The target is a DUF3558 domain-containing protein from Nocardia.

Target sequence: MRYGTGGEEPMTSWGKFLRGAALAMGAVVVLAGCEDGTGDTPPSTSVAATSTSAPTRSTDPDAALWNPCDLSDSAISATGLDPASKNKDAAGVDFTGWKVCGWRANSRWYDLTVFSGTPTLQDVQKRRDFESFTPQSVGTRNAVEFLDVGDSKQLKCSIAVEVAQGTVLFRVVTRYSIGKQGDPCVEVRRHASELAQYLPRN

Starting nanobody, numbered sequentially like the target: QVKLEESGGGLVQAGGSLRLSCAASGSTSIIRTMGWFRQAPGKEREFVADIDLKSGSTYYADSVKGRFTIYRDNYKNTVYLQMNSLKPEDTAVYYCNAEPSFSSAEYWGQGTQVTVSS

Computed backbone of the complex, before any changes:
Amino acid sequence: MRYGTGGEEPMTSWGKFLRGAALAMGAVVVLAGCEDGTGDTPPSTSVAATSTSAPTRSTDPDAALWNPCDLSDSAISATGLDPASKNKDAAGVDFTGWKVCGWRANSRWYDLTVFSGTPTLQDVQKRRDFESFTPQSVGTRNAVEFLDVGDSKQLKCSIAVEVAQGTVLFRVVTRYSIGKQGDPCVEVRRHASELAQYLPRN
Amino acid sequence: QVKLEESGGGLVQAGGSLRLSCAASGSTSIIRTMGWFRQAPGKEREFVADIDLKSGSTYYADSVKGRFTIYRDNYKNTVYLQMNSLKPEDTAVYYCNAEPSFSSAEYWGQGTQVTVSS
């Protein structure tokens, strides 16, 4: 009891899940202009420059992905998250292939993490570490809500949203130290709905 | 791994003050939040206060607001809990907690006893 529980628990972090998803993208690099920045840039990346002749190494898939850390502080505050808690460096560098950003809820009992990557919604649904997939819509976009295998207390809930460049995945995780003060699935649906206007084009 | 060591507990008269310290060592760069929980005999462990090590933002349980203050040192490896106007119901073992972002994994200290006599 003096020693924290789970301190050394090598729980599967998002990093492992993200890497599993990244396997699907090994086959395709479609960087056609997905750039950070809002305005959706994406599709017009490097393109934004008319120097069509200089699209050098612009084929870096990660460079074209929409970056969830570009969500504005006002957008984050409006959905009930603390902008000062923004963290782009979660758990080290094990999120290869996805851009990641997280925030703590103002209610303090959970964190929201947003992932942006090239695996498709179908690739997410093939993962064996998730279960209970339920079709959803977020705005006009196809989405799927799901739970983690083995999360018997349902401390986590995720919703993956289809976008043109792949998937944006929203994930609510209960802070273990505080425990559930609500339903993670209700919260993740709310965040996805309230932030949908900022996602890259479908 | 991260190791946490608490100090500063003890016996104090109601209305008195104590300051708890928690020093983190090991892989401290992964820690996002440090804070304090307490557990009184026969009760579940409850949240007391925490601080975000990057932003300095603090949060307190309602039962301690205005009496307790959490703060960090300049190197962000040690956090302190200044406990003023102590009441007998503050009697508990106080545990330091460290939480990395994006994970439910947590690190806990061994605890330090705080006893407030009436």

All structures and binding outcomes described here come from computation, and none has been measured.

## Mutant 1: positions 30, 32, 57 and 103

Ile30Arg + Arg32Tyr + Ser57Lys + Ser103Gln alters the binder's three CDR loops at once. The starting design cannot be placed reliably on the target, so the old residues have no known contacts. This variant is a keeper, predicted to bind far better, and becomes the template, the best design so far on which the next mutant is built.

In CDR1, Arg30 forms a salt bridge with target Asp94 and lies against Gly92 and Val93, while Tyr32 hydrogen-bonds to the backbone of target Ser85. In CDR2, Lys57 pairs with target Asp82. In CDR3, Gln103 hydrogen-bonds to target Thr113, Arg171 and the Ala90 backbone. Complementary charges and hydrogen bonds probably anchor the loops together, though no single replacement can be credited.

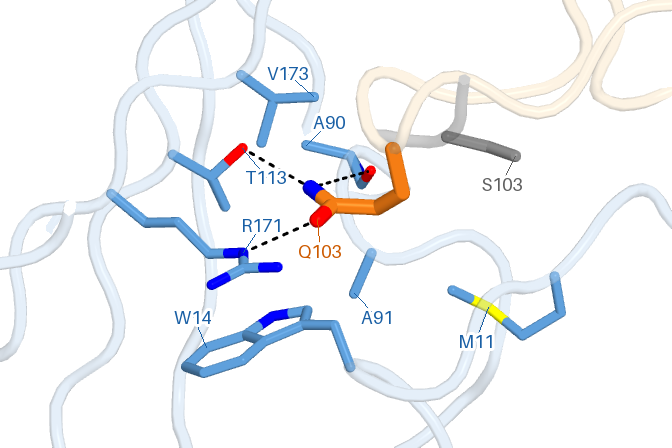
Ser103Gln with target Trp14, Ala90, Thr113 and Arg171; in the close-ups, the old side chain is gray, the new one orange and the target's residues blue. The close-ups each come from a single predicted structure, whose polar contacts are dashed; the description keeps to bonds found in a majority of the models.

## Mutant 2: position 54

Lys54Asp reverses the charge of a CDR2 residue that hydrogen-bonds to the backbone of target Lys86. According to the prediction, the variant binds far worse than the template.

Asp54 finds no lasting partner, and hydrogen bonds from binder Gln103 to target Ala90 and from binder Glu106 to target Ser177 also disappear. Lysine can donate a hydrogen bond to a backbone carbonyl, whereas the short, negative aspartate cannot, which may loosen the wider interface.

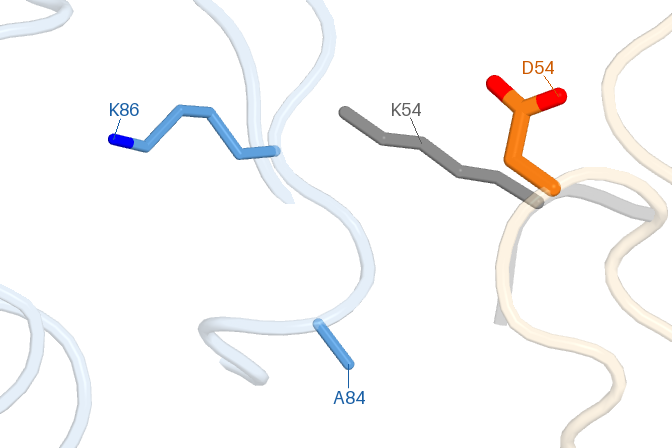
Lys54Asp with target Ala84 and Lys86.

## Mutant 3: position 104

Ser104Trp replaces a CDR3 serine that only grazes target Thr12, Lys156, Val173, Thr174 and Tyr176. Predicted binding moves sharply downward.

The mutant has no dependable position on the target. A likely reason is that this spot has too little room for an indole ring: light contact does not necessarily mean a cavity to fill.

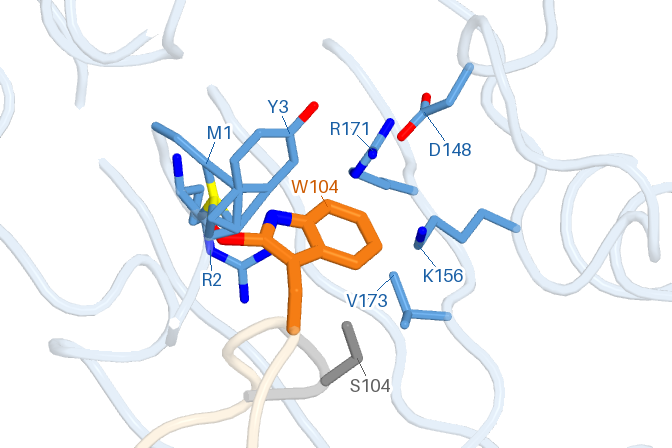
Ser104Trp with target residues including Lys156, Arg171 and Val173.

## Mutant 4: positions 30, 33, 103 and 105

Arg30Tyr + Thr33Gln + Gln103Thr + Ala105His changes CDR1 and CDR3. In the template, Arg30 pairs with target Asp94, Thr33 bonds to target Arg104, Gln103 bonds to target Ala90, Thr113 and Arg171, and Ala105 rests on target Pro10. The model suggests that these replacements leave affinity far lower than before.

No trustworthy complex emerges. Tyrosine lacks arginine's charge and threonine lacks glutamine's reach, so anchors in both loops may fail together, but the effects cannot be separated.

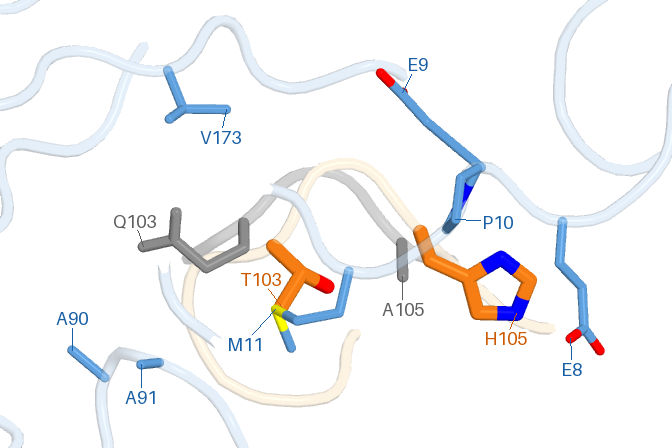
Gln103Thr + Ala105His with target Pro10, Ala90, Ala91 and Val173.

## Mutant 5: positions 33, 50, 55 and 97

Thr33Val + Asp50Gly + Ser55Arg + Asn97Asp replaces the threonine bonded to target Arg104 and a CDR2 aspartate that forms salt bridges with target Arg108 and Arg175. Ser55 and Asn97 merely brush target Ala84 and Ser177, respectively. This variant is dropped, as it is predicted to bind far worse.

Its placement on the target is uncertain. Valine has no hydroxyl and glycine no charge, so the target's arginine cluster plausibly loses its partners, although the other replacements may contribute.

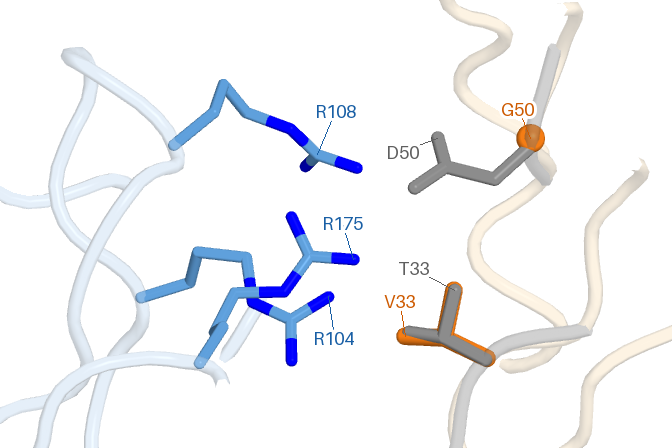
Thr33Val + Asp50Gly, laid onto the earlier design's pose, with target Arg104, Arg108 and Arg175.

## Mutant 6: position 32

Tyr32His puts a smaller ring in CDR1, where tyrosine lies against target Ser85 and Asn87 and bonds to the Ser85 backbone. According to the prediction, the variant binds better than the template, and it takes over that role.

His32 itself only skims target Asn87 and Arg104. Elsewhere, binder Arg30 gains contact with target Asp89 and framework Trp108 makes a backbone hydrogen bond with target Gly6, while binder Gln103 loses its bond to target Ala90. The smaller ring may let neighbouring residues settle better, since its own contacts do not explain the gain.

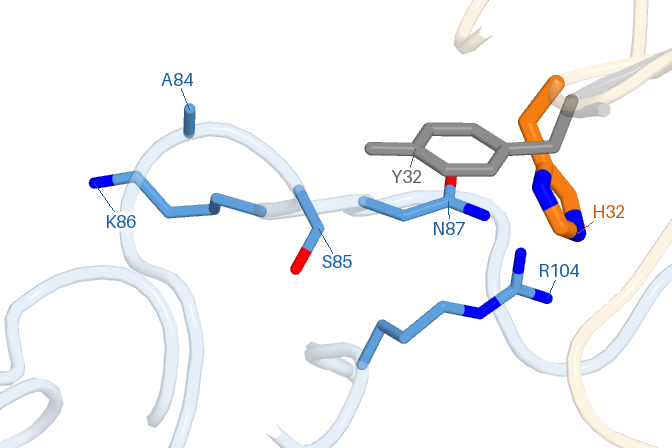
Tyr32His with target Ser85, Asn87 and Arg104.

## Mutant 7: position 33

Thr33Glu places a negative charge on the CDR1 residue that hydrogen-bonds to target Arg104. The computed direction of binding is steeply downward.

Despite the apparent charge match, the binder no longer settles in a credible position. Glutamate may be too long here, or may crowd the binder's Asp50 and Glu99, which already serve the same arginine cluster.

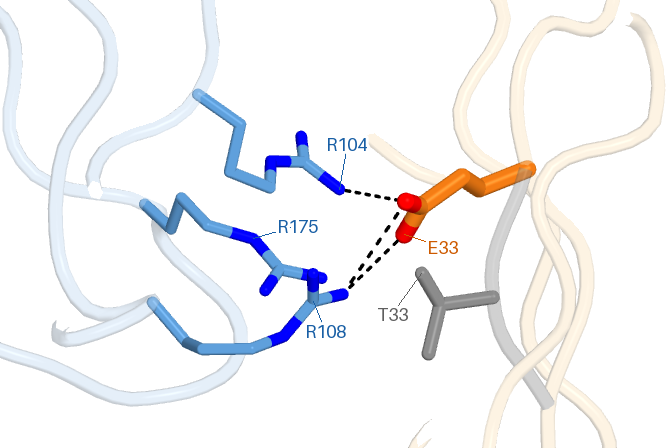
Thr33Glu with target Arg104, Arg108 and Arg175.

## Mutant 8: positions 32, 33, 104 and 105

His32Tyr + Thr33Asp + Ser104Gly + Ala105Val changes neighbouring pairs in CDR1 and CDR3. His32 lightly touches target Asn87 and Arg104, Thr33 bonds to that arginine, Ser104 now leans on target Tyr176, and Ala105 meets target Pro10. The model suggests lower affinity than before.

Tyr32 regains its bond to target Ser85, Asp33 forms a salt bridge with target Arg104, Gly104 grazes target Val173 and Tyr176, and Val105 contacts target Met11. The binder's Gln103 bond returns, but the Arg30 and Trp108 contacts gained with His32 vanish. Undoing that favourable replacement may account for part of the decline, and the new salt bridge is not enough to prevent it.

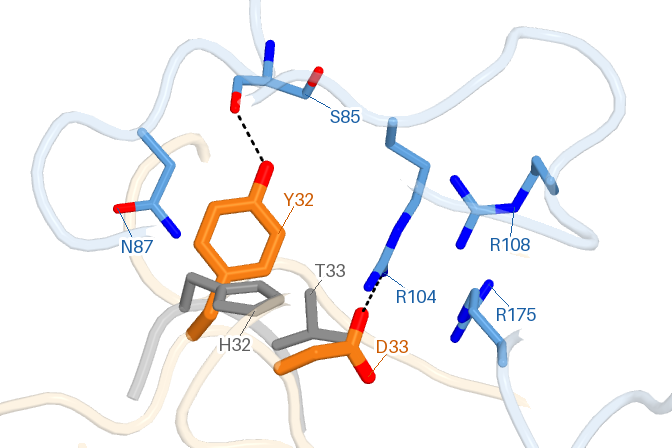
His32Tyr + Thr33Asp with target Ser85, Asn87 and Arg104.

## Mutant 9: positions 55, 59, 97 and 104

Ser55Asn + Tyr59Phe + Asn97Met + Ser104Asn spans CDR2 and CDR3. Ser55 and Asn97 sit loosely by target Ala84 and Ser177, while Tyr59 rests on target Arg108 and Ser104 on target Tyr176. The variant is predicted to bind worse and is set aside.

Asn55 bonds to the backbone of target Ala84, Phe59 keeps the arginine contact, and Met97 remains peripheral. Asn104 lies against target Lys156 and Val173 and hydrogen-bonds to Tyr176. Binder Gln103 regains its bond to target Ala90, and binder Trp108 loses its bond to target Gly6. These mostly richer contacts do not explain the decline; burying extra polar groups may cost more than their bonds repay.

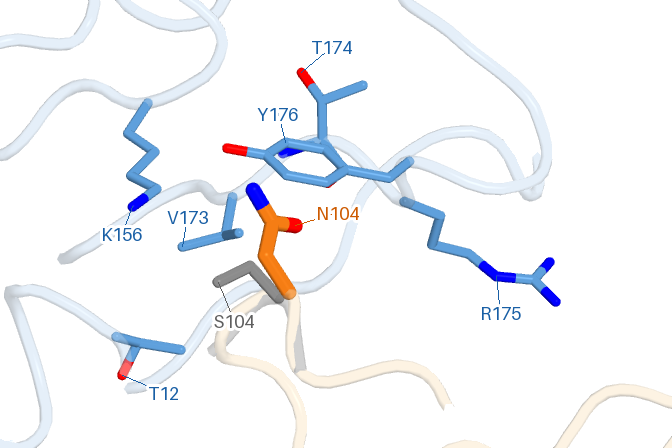
Ser104Asn with target Lys156, Val173 and Tyr176.

## Mutant 10: positions 32, 52, 59 and 101

His32Glu + Asp52Leu + Tyr59Trp + Ser101Ile touches all the CDRs. Tyr59 lies against target Arg108. The others make only glancing contact: His32 with target Asn87 and Arg104, Asp52 with target Ala84 and Ser85, and Ser101 with target Ala90 to Gly92. According to the prediction, the variant binds far worse than the template.

No reliable binding arrangement is found. Added hydrophobic bulk and a relocated negative charge may disturb the loops' fit, but the cause cannot be assigned.

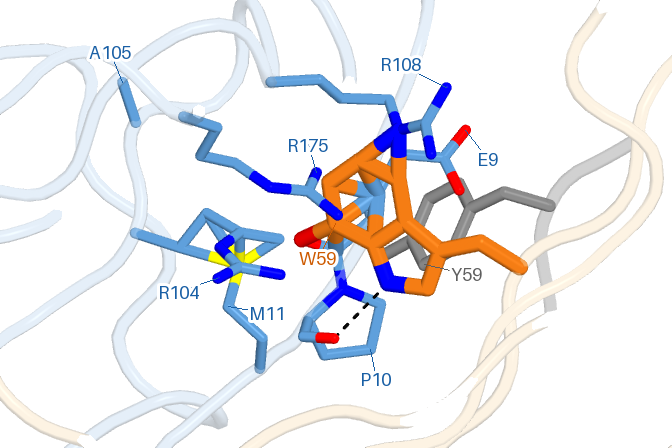
Tyr59Trp with target residues including Arg104, Arg108 and Arg175.

## Mutant 11: position 99

Glu99Gln neutralises a CDR3 residue that forms salt bridges with target Arg104 and Arg175 but also sits near the like-charged target Asp111. For predicted binding, this is a large step downward.

Gln99 hydrogen-bonds to the same target residues, binder His32 draws closer to target Ser85 and Asn87, and binder Trp108 loses its bond to target Gly6. Because glutamine is nearly the same shape as glutamate, charge is the likely difference. Attraction to the arginines appears to outweigh repulsion from the aspartate.

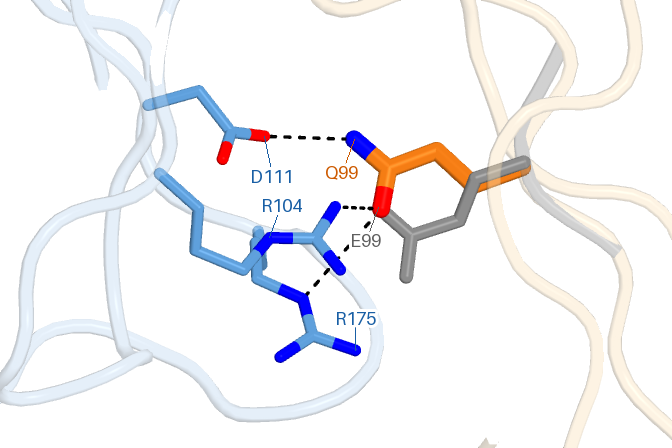
Glu99Gln, with the old binder laid onto the new pose, beside target Arg104, Asp111 and Arg175.

## Mutant 12: positions 55, 100, 102 and 104

Ser55Gly + Pro100Ala + Phe102Glu + Ser104Arg mainly alters CDR3. Phe102 nestles among target Asn87, Ala90, Gly102, Trp103 and Asp111, with a backbone hydrogen bond to Ala90. Ser104 contacts target Tyr176, while Ser55 and Pro100 just reach target Ala84 and Gly92, respectively. The model suggests that affinity ends up far lower.

The complex becomes too uncertain to interpret. Plausible causes include exchanging a well-seated ring for a charge near target Asp111, crowding position 104 and losing proline's rigidity.

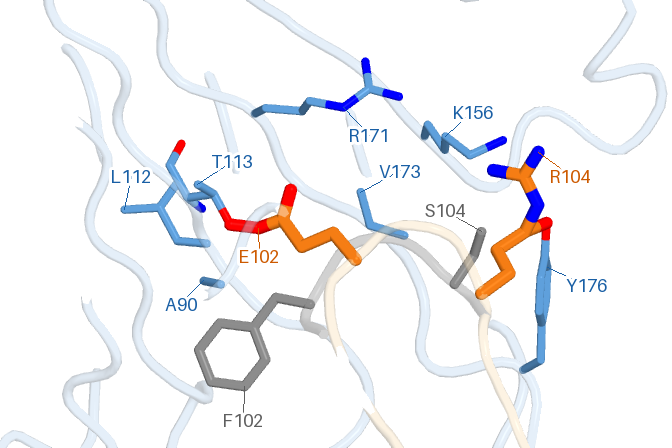
Phe102Glu + Ser104Arg with target Ala90, Thr113, Lys156, Arg171 and Tyr176.

## Mutant 13: position 104

Ser104Gly, this time alone, removes the side chain resting on target Tyr176. The variant is kept, with better predicted binding, and becomes the template.

Gly104 makes only faint contact with target Val173 and Tyr176. Binder Gln103 recovers its hydrogen bond to the target Ala90 backbone, while binder Trp108 loses its bond to target Gly6. Glycine probably gives CDR3 room or flexibility to seat itself, consistent with every mutant carrying a larger residue here faring worse. In mutant 8, the accompanying replacements presumably masked this benefit.

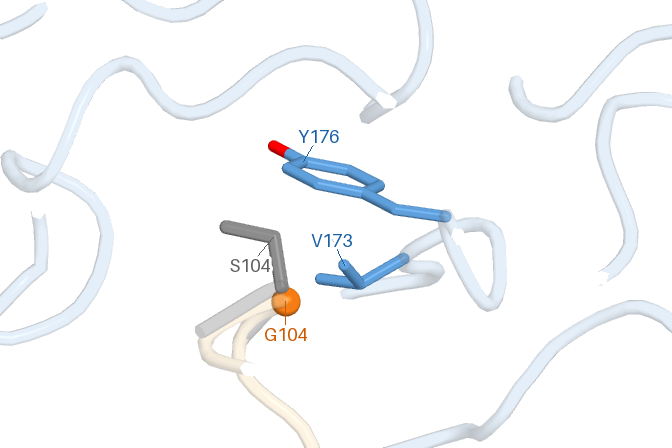
Ser104Gly, with the old binder laid onto the new pose, beside target Val173 and Tyr176.

## Mutant 14: position 107

Tyr107Phe removes a hydroxyl from a CDR3 residue with no persistent target contact. According to the prediction, the variant binds about as well as the template, which stays unchanged.

Phe107 also stays clear of the target, so the hydroxyl seems to matter little.

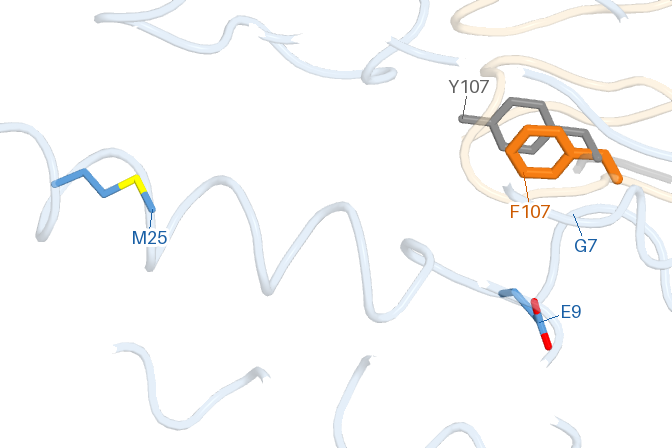
Tyr107Phe with target Gly7, Glu9 and Met25.

## Mutant 15: position 102

Phe102Tyr adds a hydroxyl to the CDR3 ring seated among target Asn87, Ala90, Gly102, Trp103 and Asp111. Predicted binding moves neither clearly up nor down, so the template is retained.

Tyr102 keeps these contacts and adds a hydrogen bond to the backbone of target Ser85, while the binder shifts on the target. That shift, or the cost of taking the hydroxyl out of water, may cancel the new bond's value.

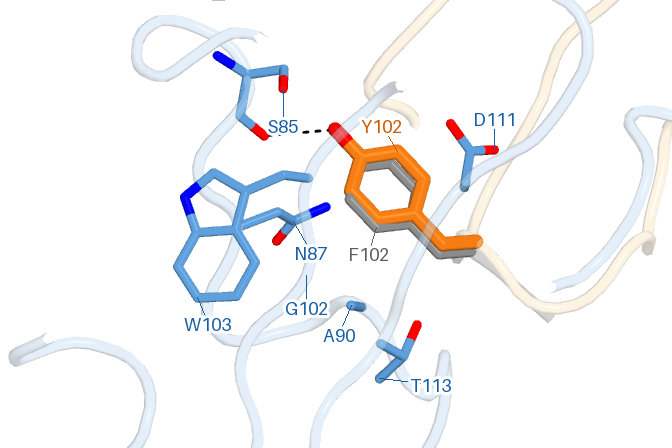
Phe102Tyr with target Ser85, Asn87, Ala90, Trp103 and Asp111.

## The final design and what the target wants

The best design overall is mutant 13, which carries Ile30Arg + Arg32His + Ser57Lys + Ser103Gln + Ser104Gly relative to the start. It is predicted to bind far better than the starting nanobody, with a confidently modelled interface.

Final sequence: QVKLEESGGGLVQAGGSLRLSCAASGSTSRIHTMGWFRQAPGKEREFVADIDLKSGKTYYADSVKGRFTIYRDNYKNTVYLQMNSLKPEDTAVYYCNAEPSFQGAEYWGQGTQVTVSS

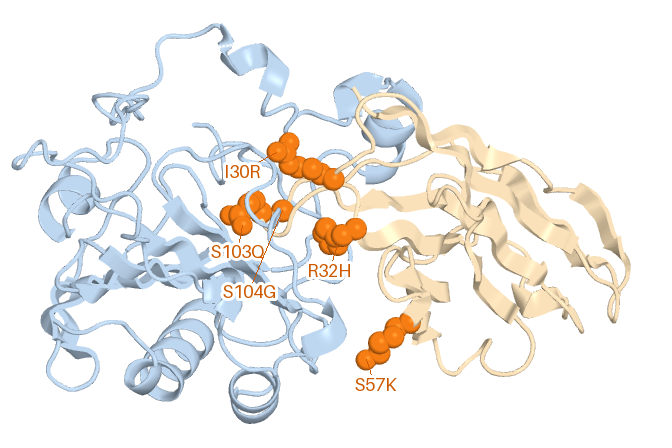
The whole final complex, with the target pale blue, the binder pale orange and the side chains that differ from the start as orange spheres.

The predictions favour a binder that matches the target's charges patch by patch. The target's Arg104, Arg108 and Arg175 are met by the binder's acidic Asp50 and Glu99, supported by a small hydroxyl side chain at 33 and the Tyr59 ring. The charge at 99 has the most direct evidence. The target's Asp94 and Asp82 are met by long basic side chains at binder positions 30 and 57, and lysine is preferred to aspartate at 54.

In CDR3, the predictions favour an aromatic ring at 102, either phenylalanine or tyrosine, and glycine at 104. Between them, Gln103 supplies a long polar side chain that reaches target Ala90, Thr113 and Arg171. Binder Glu106 hydrogen-bonds to target Tyr176 and Ser177, and framework Phe37, Phe47 and Trp108 cover target Ser177 and Ile178, though these residues were never varied. In CDR1, histidine is preferred to tyrosine at 32.

The predictions argue against bulk at binder position 104, glutamate at 33, and removing the charge at 99 or reversing it at 54. They also caution against treating an added hydrogen bond or salt bridge as an improvement in itself, since both single replacements that improve predicted binding make the side chain smaller and its own contacts lighter.